# Side-chain swaps in a minibinder against an integrase catalytic domain

The binder covers a helical patch on an integrase catalytic domain-containing protein from Actinomycetota. Along this surface, leucine, valine and isoleucine side chains alternate with acidic residues and an arginine. The binder, 69 residues long, faces the patch with its first and third helices.

Target sequence: MTGIGTAVGAMSPIAPNVIWAMDFQFDTTADGRTIKMLNVIDEFTREALAIHVDRAINADGVVDILDQLALTYGAPHYVRFDNGPEFVAHAVNDWCRFNGTGSLFIDPGSPWQNAWIESFNGRLRDELLNSWRFDSLLEARVIIEDWRIDYNANRPHSAHHGLSPAEFALQWTSTHQPQAA

Starting binder: DQLLKAAKIFLEEYAERLESGSEPIIELIKRGAKKFKKTPDFDKDRVITIARAAGMLEEDLEALREALD

Here is the predicted structure of the unmutated complex.
């Protein structure tokens, strides 16, 4: 959502750190055991802020990741997610209240309301998960994290006129930060 | 990608060391750091980011960061 155009100047550019989209994605290690990924993206820059990989991730695990991200980026104005049990849990709701972050729940069975993270999940699957057979949780963590680094630095986005998420974020900061006198 | 292969091997050894405890952790870190620095695609921040994601303890990450200087 660009917001560019008719909004009185304050709404014209949407900035980084306004909306983080979150979703779970699943794969298996070679032994057939499940791995679970918590994917967090910035909806404006398309940066993959985190892909947290574990055998299980409960609501406290979600809060731990949100805490870590908030230390790095500051808390966002909103988080967007489906109605999964981890996201509706008291712990996540409490985190949002304490940090002044709004919760944007999508309607049940309406993945198009979270389109950017669905597009991200598809890219991760097509570029990495479909092509890699992980021997262990440790391998999955290493390989997926390196993919996240590469995605942010190098994956061109048509929404950014060919810039990668990191390039776009840098360009935004360079053109929209107040300058020191 | 030589750096990624080195990082995976190092982190597998680190995880095994936490389980069995047979080698002093500082020696493992020093050995890993030497290998990372010799890779042609060496990138300190990439190594630290991957190691953190792999679950390396913060005190050990700090020692690794110092060894990579």
């Amino acid at each position: 959502m660009t917001g560019i155009g008719t909004a009185v100047g304050a709404m014209s550019p949407i900035a980084p750190n306004v909306i983080w989209a979150m979703d779970f994605q699943f794969d298996t290690t070679a032994d057939g055991r499940t791995i679970k990924m918590l994917n967090v993206i910035d909806e404006f820059t398309r940066e993959a802020l985190a892909i947290h990989v574990d055998r299980a991730i409960n609501a406290d695990g979600v809060v731990d990741i949100l805490d870590q991200l908030a230390l790095t980026y500051g808390a966002p104005h909103y988080v967007r997610f489906d109605n999964g049990p981890e996201f509706v849990a008291h712990a996540v709701n409490d985190w949002c209240r304490f940090n002044g972050t709004g919760s944007l729940f999508i309607d049940p069975g309406s993945p198009w309301q979270n389109a950017w993270i669905e597009s991200f999940n598809g890219r991760l699957r097509d570029e990495l998960l479909n092509s890699w057979r992980f021997d262990s949780l440790l391998e999955a963590r290493v390989i997926i994290e390196d993919w996240r680094i590469d995605y942010n630095a190098n994956r061109p986005h048509s929404a950014h006129h060919g810039l990668s998420p990191a390039e776009f974020a840098l360009q935004w900061t360079s053109t929209h930060q107040p300058q020191a006198a | 990608d030589q750096l990624l292969k080195a990082a995976k091997i190092f982190l597998e050894e680190y995880a095994e060391r936490l389980e069995s405890g047979s080698e002093p952790i500082i020696e493992l870190i020093k050995r890993g750091a030497k290998k990372f620095k010799k890779t042609p695609d060496f990138d300190k921040d990439r190594v630290i980011t991957i190691a953190r994601a792999a679950g390396m303890l913060e005190e050990d990450l700090e020692a690794l960061r110092e060894a990579l200087d």

All structures here are computed, as is every change in binding, and none has been checked by experiment.

In the starting model, the binder's first helix sets Leu4 against target Ile143 and Asp146, while Leu11 and Glu12 rest on target Leu138. Binder Lys8 forms a salt bridge with target Glu139. On the binder's third helix, Arg46 pairs with target Asp146, Thr49 touches target Glu145 and Ile149, Ile50 lies on target Val142 and Asp146, and Ala53 meets target Glu145.

Each variant is compared with the reference, meaning the best design so far, which at first is the starting binder. Every swap is made in the binder.

Variant 1. What does Ile9→Lys do in the first helix? Prediction: affinity increases. Neither the isoleucine nor the lysine makes a lasting contact with the target, so the contacts do not explain the gain. Lysine may suit a solvent-facing position better, or its positive charge may complement the acidic patch from a distance. The swap is kept, and this variant becomes the reference.

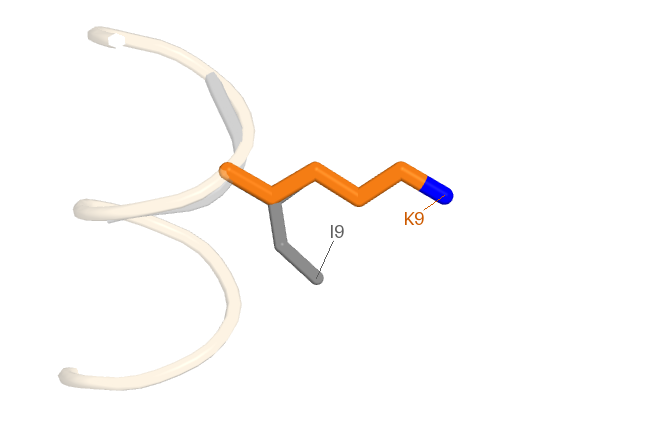
Ile9→Lys, with the old side chain in gray and the new one in orange; target residues, blue in these close-ups, are too distant to appear here. Only one of the repeated predictions is pictured each time, with dashes for its possible hydrogen bonds; the text counts only contacts that most of the models share.

Variant 2. How does the binder respond to Ala53→Asn in the third helix? Prediction: it binds far more weakly. Alanine rests its single methyl group on target Glu145, whereas the asparagine variant cannot be placed reliably on the target. The likely reason is that the helices approach too closely here for a larger, polar side chain. The reference keeps Ala53.

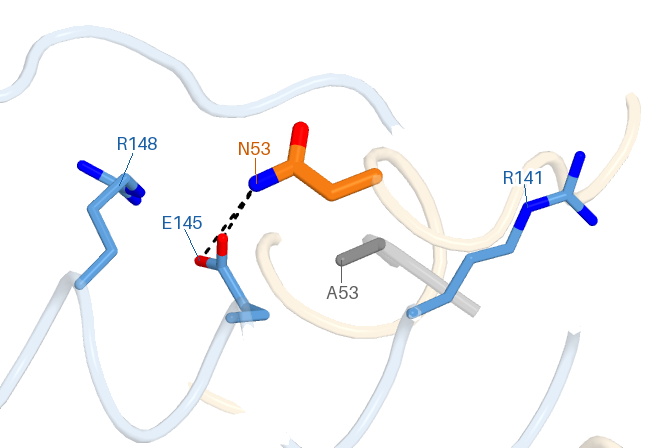
Ala53→Asn, shown with target Arg141, Glu145 and Arg148.

Variant 3. What follows from Glu12→Asp in the first helix? Prediction: affinity decreases sharply. Glutamate lies against target Leu138, and with aspartate the model finds no dependable binding arrangement. Both residues are negatively charged, which points to length or shape as the cause. Glutamate's extra methylene can offer a leucine some nonpolar surface, and aspartate is also less favorable in a helix. Glu12 stays.

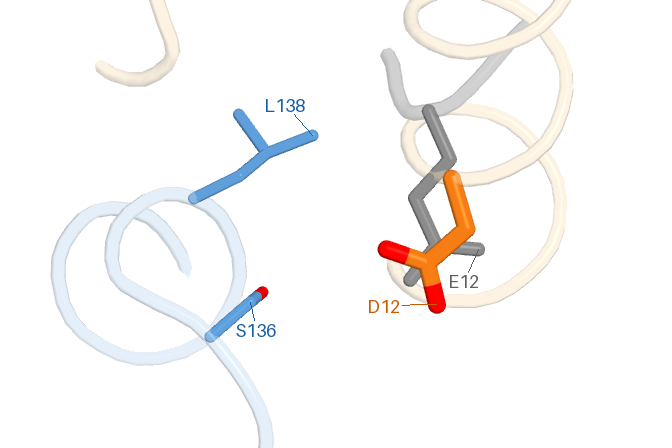
Glu12→Asp, shown with target Ser136 and Leu138.

Variant 4. How does Leu4→Tyr, early in the first helix, affect the complex? Prediction: the modelled interface deteriorates severely. Leucine fits against target Ile143 and Asp146, but the tyrosine variant has no well-defined position on the target. A long, rigid aromatic side chain probably cannot fit the space that leucine occupies. The swap is dropped.

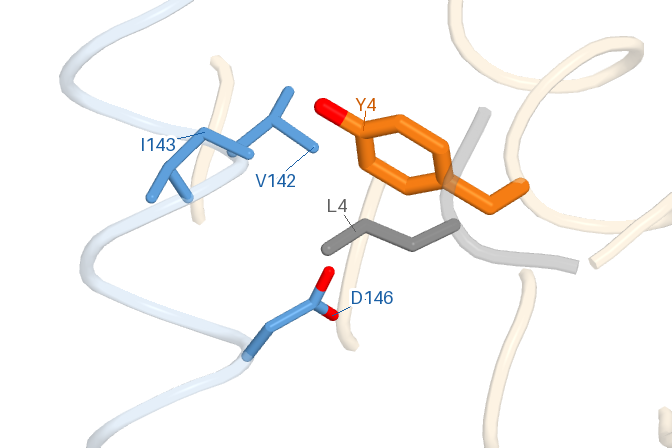
Leu4→Tyr, shown with target Val142, Ile143 and Asp146.

Variant 5. What is the effect of Leu11→Ala in the first helix? Prediction: the swap is expected to reduce affinity greatly. Alanine still touches target Leu138, just as leucine does, but with three fewer carbons it presumably buries much less nonpolar surface. A contact can therefore survive a swap and yet be worth much less. Leu11 is retained.

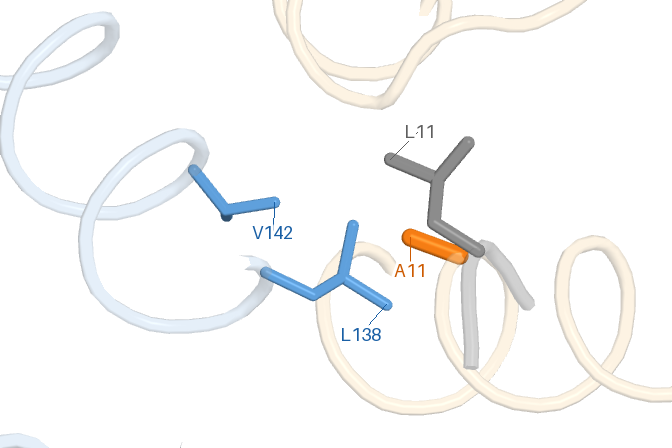
Leu11→Ala, shown with target Leu138 and Val142.

Variant 6. What happens with Asp1→Leu at the binder's amino terminus? Prediction: affinity is about the same. Aspartate sits near target Asp146, a pairing of like charges, and leucine removes this without making a steady contact of its own. Elsewhere, binder Arg46 gains a hydrogen bond to the backbone of target Asp146 and a contact with target Ile149, while binder Ile50 reaches target Glu145. These additions bring no clear benefit, and the repulsion may cost little at a mobile chain end. The reference is unchanged.

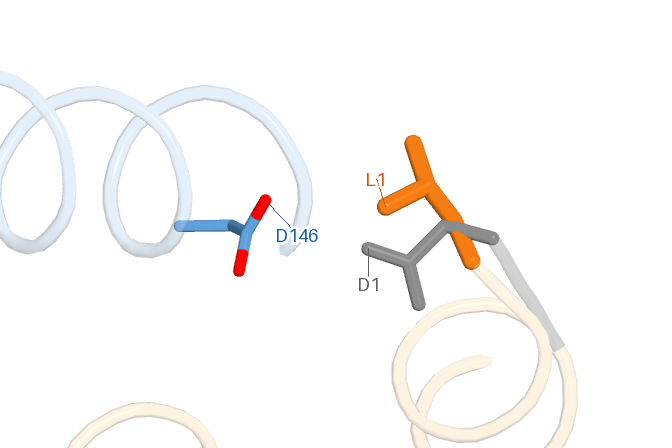
Asp1→Leu, shown with target Asp146.

Variant 7. How does Leu4→Gln compare with the reference? Prediction: the modelled interface holds roughly level. Glutamine preserves leucine's contact with target Ile143 and forms a hydrogen bond to target Asp146, where leucine simply packs. Its flexible carbon stem and amide tip seem to suit this boundary between nonpolar and charged surface, with the new bond perhaps offsetting some lost hydrophobic burial. With no clear gain, Leu4 remains.

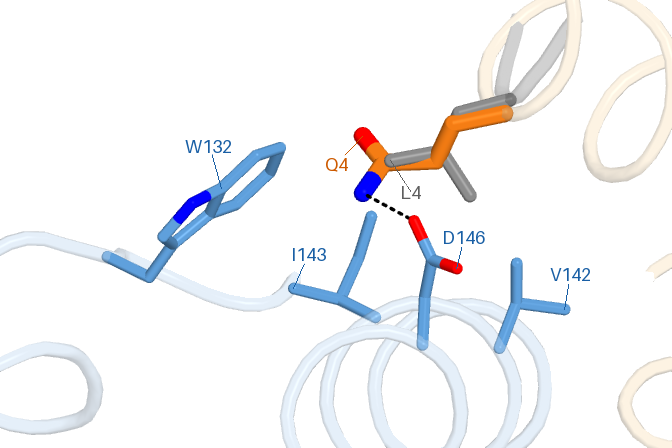
Leu4→Gln, shown with target Trp132, Val142, Ile143 and Asp146.

Variant 8. What comes of Ala54→Trp in the third helix? Prediction: affinity falls steeply. Alanine only grazes target Leu138, Arg141 and Val142, which might suggest a gap to fill. Yet the tryptophan variant yields no trustworthy bound structure. The space is probably far too small for an indole ring, so light contact need not mean spare room. Ala54 is kept.

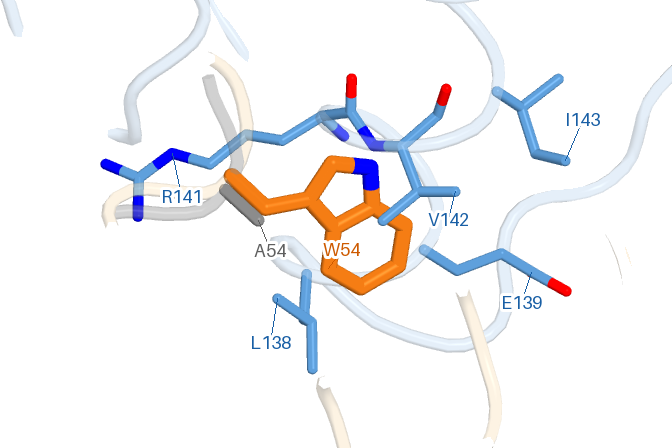
Ala54→Trp, with the variant laid onto the earlier design's pose beside target Leu138, Glu139, Arg141, Val142 and Ile143.

Variant 9. How does the design fare with Ile50→Gln in the third helix? Prediction: it binds much more weakly. Isoleucine covers target Val142 and Asp146, and with glutamine the placement of the binder becomes uncertain. Unlike position 4, this site appears to depend on a nonpolar side chain, plausibly because an amide makes a poor partner for the valine in the middle of the patch. The reference retains Ile50.

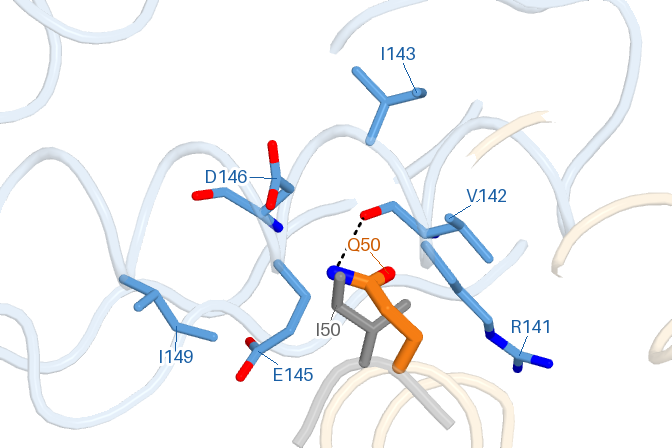
Ile50→Gln, shown with target Arg141, Val142, Ile143, Glu145, Asp146 and Ile149.

Variant 10. What does Leu4→Gly do? Prediction: a large decrease in affinity. Glycine has no side chain to replace leucine's packing on target Ile143 and Asp146, and no convincing complex emerges. It may also loosen the start of the helix. Taken with the tyrosine and glutamine variants, this suggests that position 4 needs a medium-sized side chain, which can be nonpolar or carry a polar tip. Leucine stays in place.

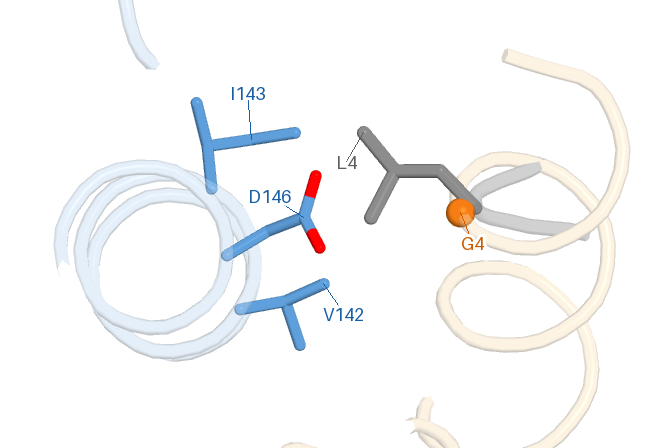
Leu4→Gly, with the variant laid onto the earlier design's pose beside target Val142, Ile143 and Asp146.

Variant 11. What is the result of Ala54→Gly? Prediction: affinity decreases, though less drastically than with tryptophan. Of alanine's light contacts with target Leu138, Arg141 and Val142, glycine keeps only the one with Leu138. The methyl group probably fills a small space and helps to hold the helix in shape. Alanine is favored over both the larger and the smaller replacement, and it remains.

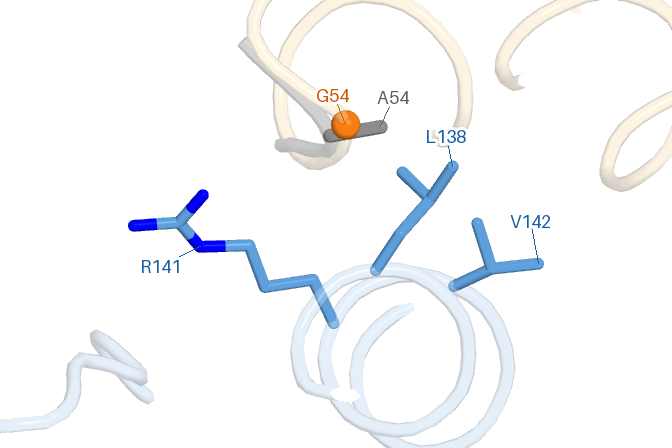
Ala54→Gly, shown with target Leu138, Arg141 and Val142.

Variant 12. How does Thr49→Ser in the third helix change binding? Prediction: the swap is expected to enhance affinity. Threonine touches target Glu145 and Ile149, while serine touches only Glu145, so the lost contact offers no direct explanation. Removing the branching methyl group may ease crowding or let the helix settle more comfortably. This variant, carrying both Lys9 and Ser49, becomes the reference.

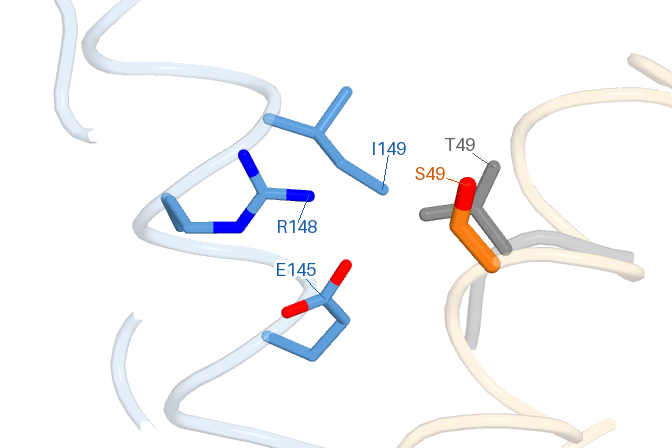
Thr49→Ser, shown with target Glu145, Arg148 and Ile149.

Variant 13. What follows from Ala53→Glu? Prediction: the modelled interface deteriorates badly. Like alanine, glutamate lies against target Glu145, but it brings a negative charge up to another one. The binder shifts, and its Asp1 no longer sits near target Asp146, a change that does not rescue the design. Repulsion probably contributes, but neutral asparagine also fares poorly here, so size may be the shared problem. Ala53 is preserved.

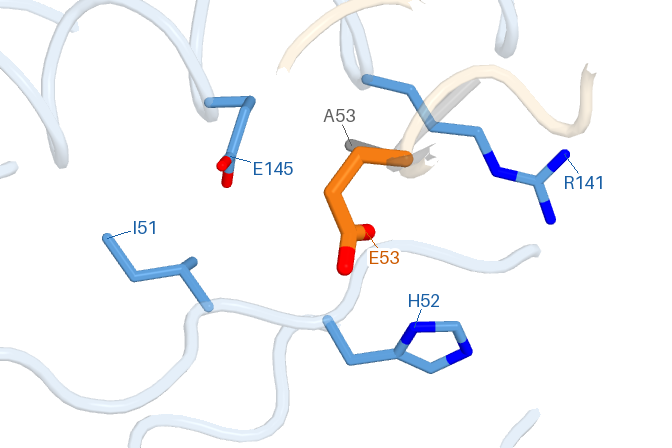
Ala53→Glu, shown with target Ile51, His52, Arg141 and Glu145.

Variant 14. What is the effect of Ser20→Asp at the far end of the first helix? Prediction: affinity is essentially unchanged. Neither serine nor aspartate holds a contact with the target. An added negative charge seems to matter little at this distance from the patch. The swap is not carried forward.

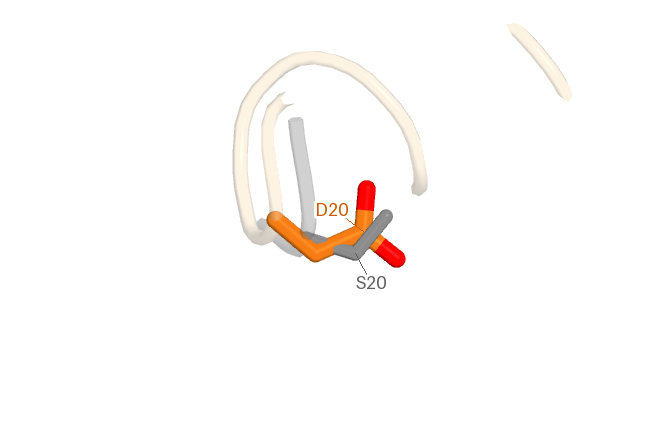
Ser20→Asp, with no target residue near enough to be drawn.

Variant 15. How does Ile50→Gln behave now that the reference contains Ser49? Prediction: the binder again binds far more weakly. This time the model shows glutamine forming a hydrogen bond to target Asp146, in place of isoleucine's packing on that residue and Val142. Binder Leu11 also loses its contact with target Leu138. One hydrogen bond apparently cannot repay the loss of nonpolar packing at both sites. Ile50 stays.

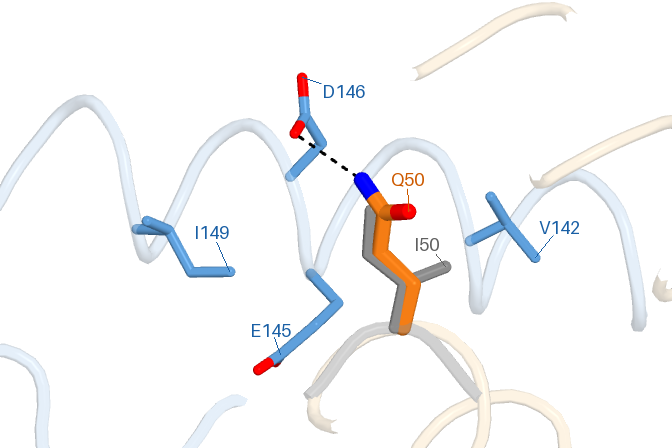
Ile50→Gln, shown with target Val142, Glu145, Asp146 and Ile149.

Variant 16. What happens with Leu11→Lys? Prediction: affinity decreases greatly. Leucine's contact with target Leu138 disappears, and the binder adopts a different orientation. There the lysine forms salt bridges with target Asp135 and Glu139 and a hydrogen bond to the backbone of target Arg133. These pairings look attractive, but they belong to an arrangement that is predicted to be much poorer. As with alanine, the likely cost is the loss of substantial hydrophobic cover for Leu138. The reference keeps Leu11.

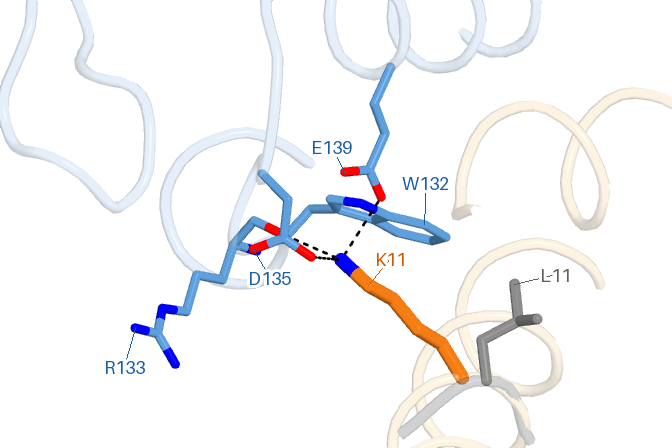
Leu11→Lys, with the old binder laid onto the new pose beside target Trp132, Arg133, Asp135 and Glu139.

The best design overall is variant 12, which carries Ile9→Lys/Thr49→Ser. It is predicted to bind far more tightly than the starting binder, and its interface is modelled with confidence.

Final binder: DQLLKAAKKFLEEYAERLESGSEPIIELIKRGAKKFKKTPDFDKDRVISIARAAGMLEEDLEALREALD

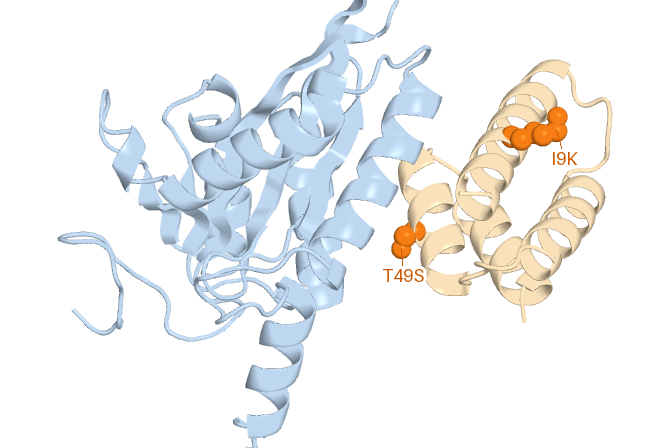
The final complex, with the target in pale blue, the binder in pale orange and the changed side chains, Lys9 and Ser49, as orange spheres.

For this target, the predictions favor a binder that covers the nonpolar side chains of the helical patch. Binder Leu11 on target Leu138 and binder Ile50 on target Val142 appear to carry the interface, and both call for sizeable hydrophobic residues. Binder Glu12 also meets Leu138 and seems to need its full length. Position 4, against target Ile143 and Asp146, favors a medium-sized side chain such as leucine or glutamine. Binder Lys8 and Arg46 pair with target Glu139 and Asp146 in the final model, although no swap tests their contribution.

Along the third helix the models prefer small residues, with serine at 49 and alanine at 53 and 54. Away from direct contact, lysine is favored over isoleucine at 9, while the swaps at 1 and 20 make little difference. The predictions argue against aromatic bulk or glycine at 4 and 54, against a larger or acidic residue at 53 facing target Glu145, and against trading the hydrophobic packing at 11 and 50 for hydrogen bonds or salt bridges.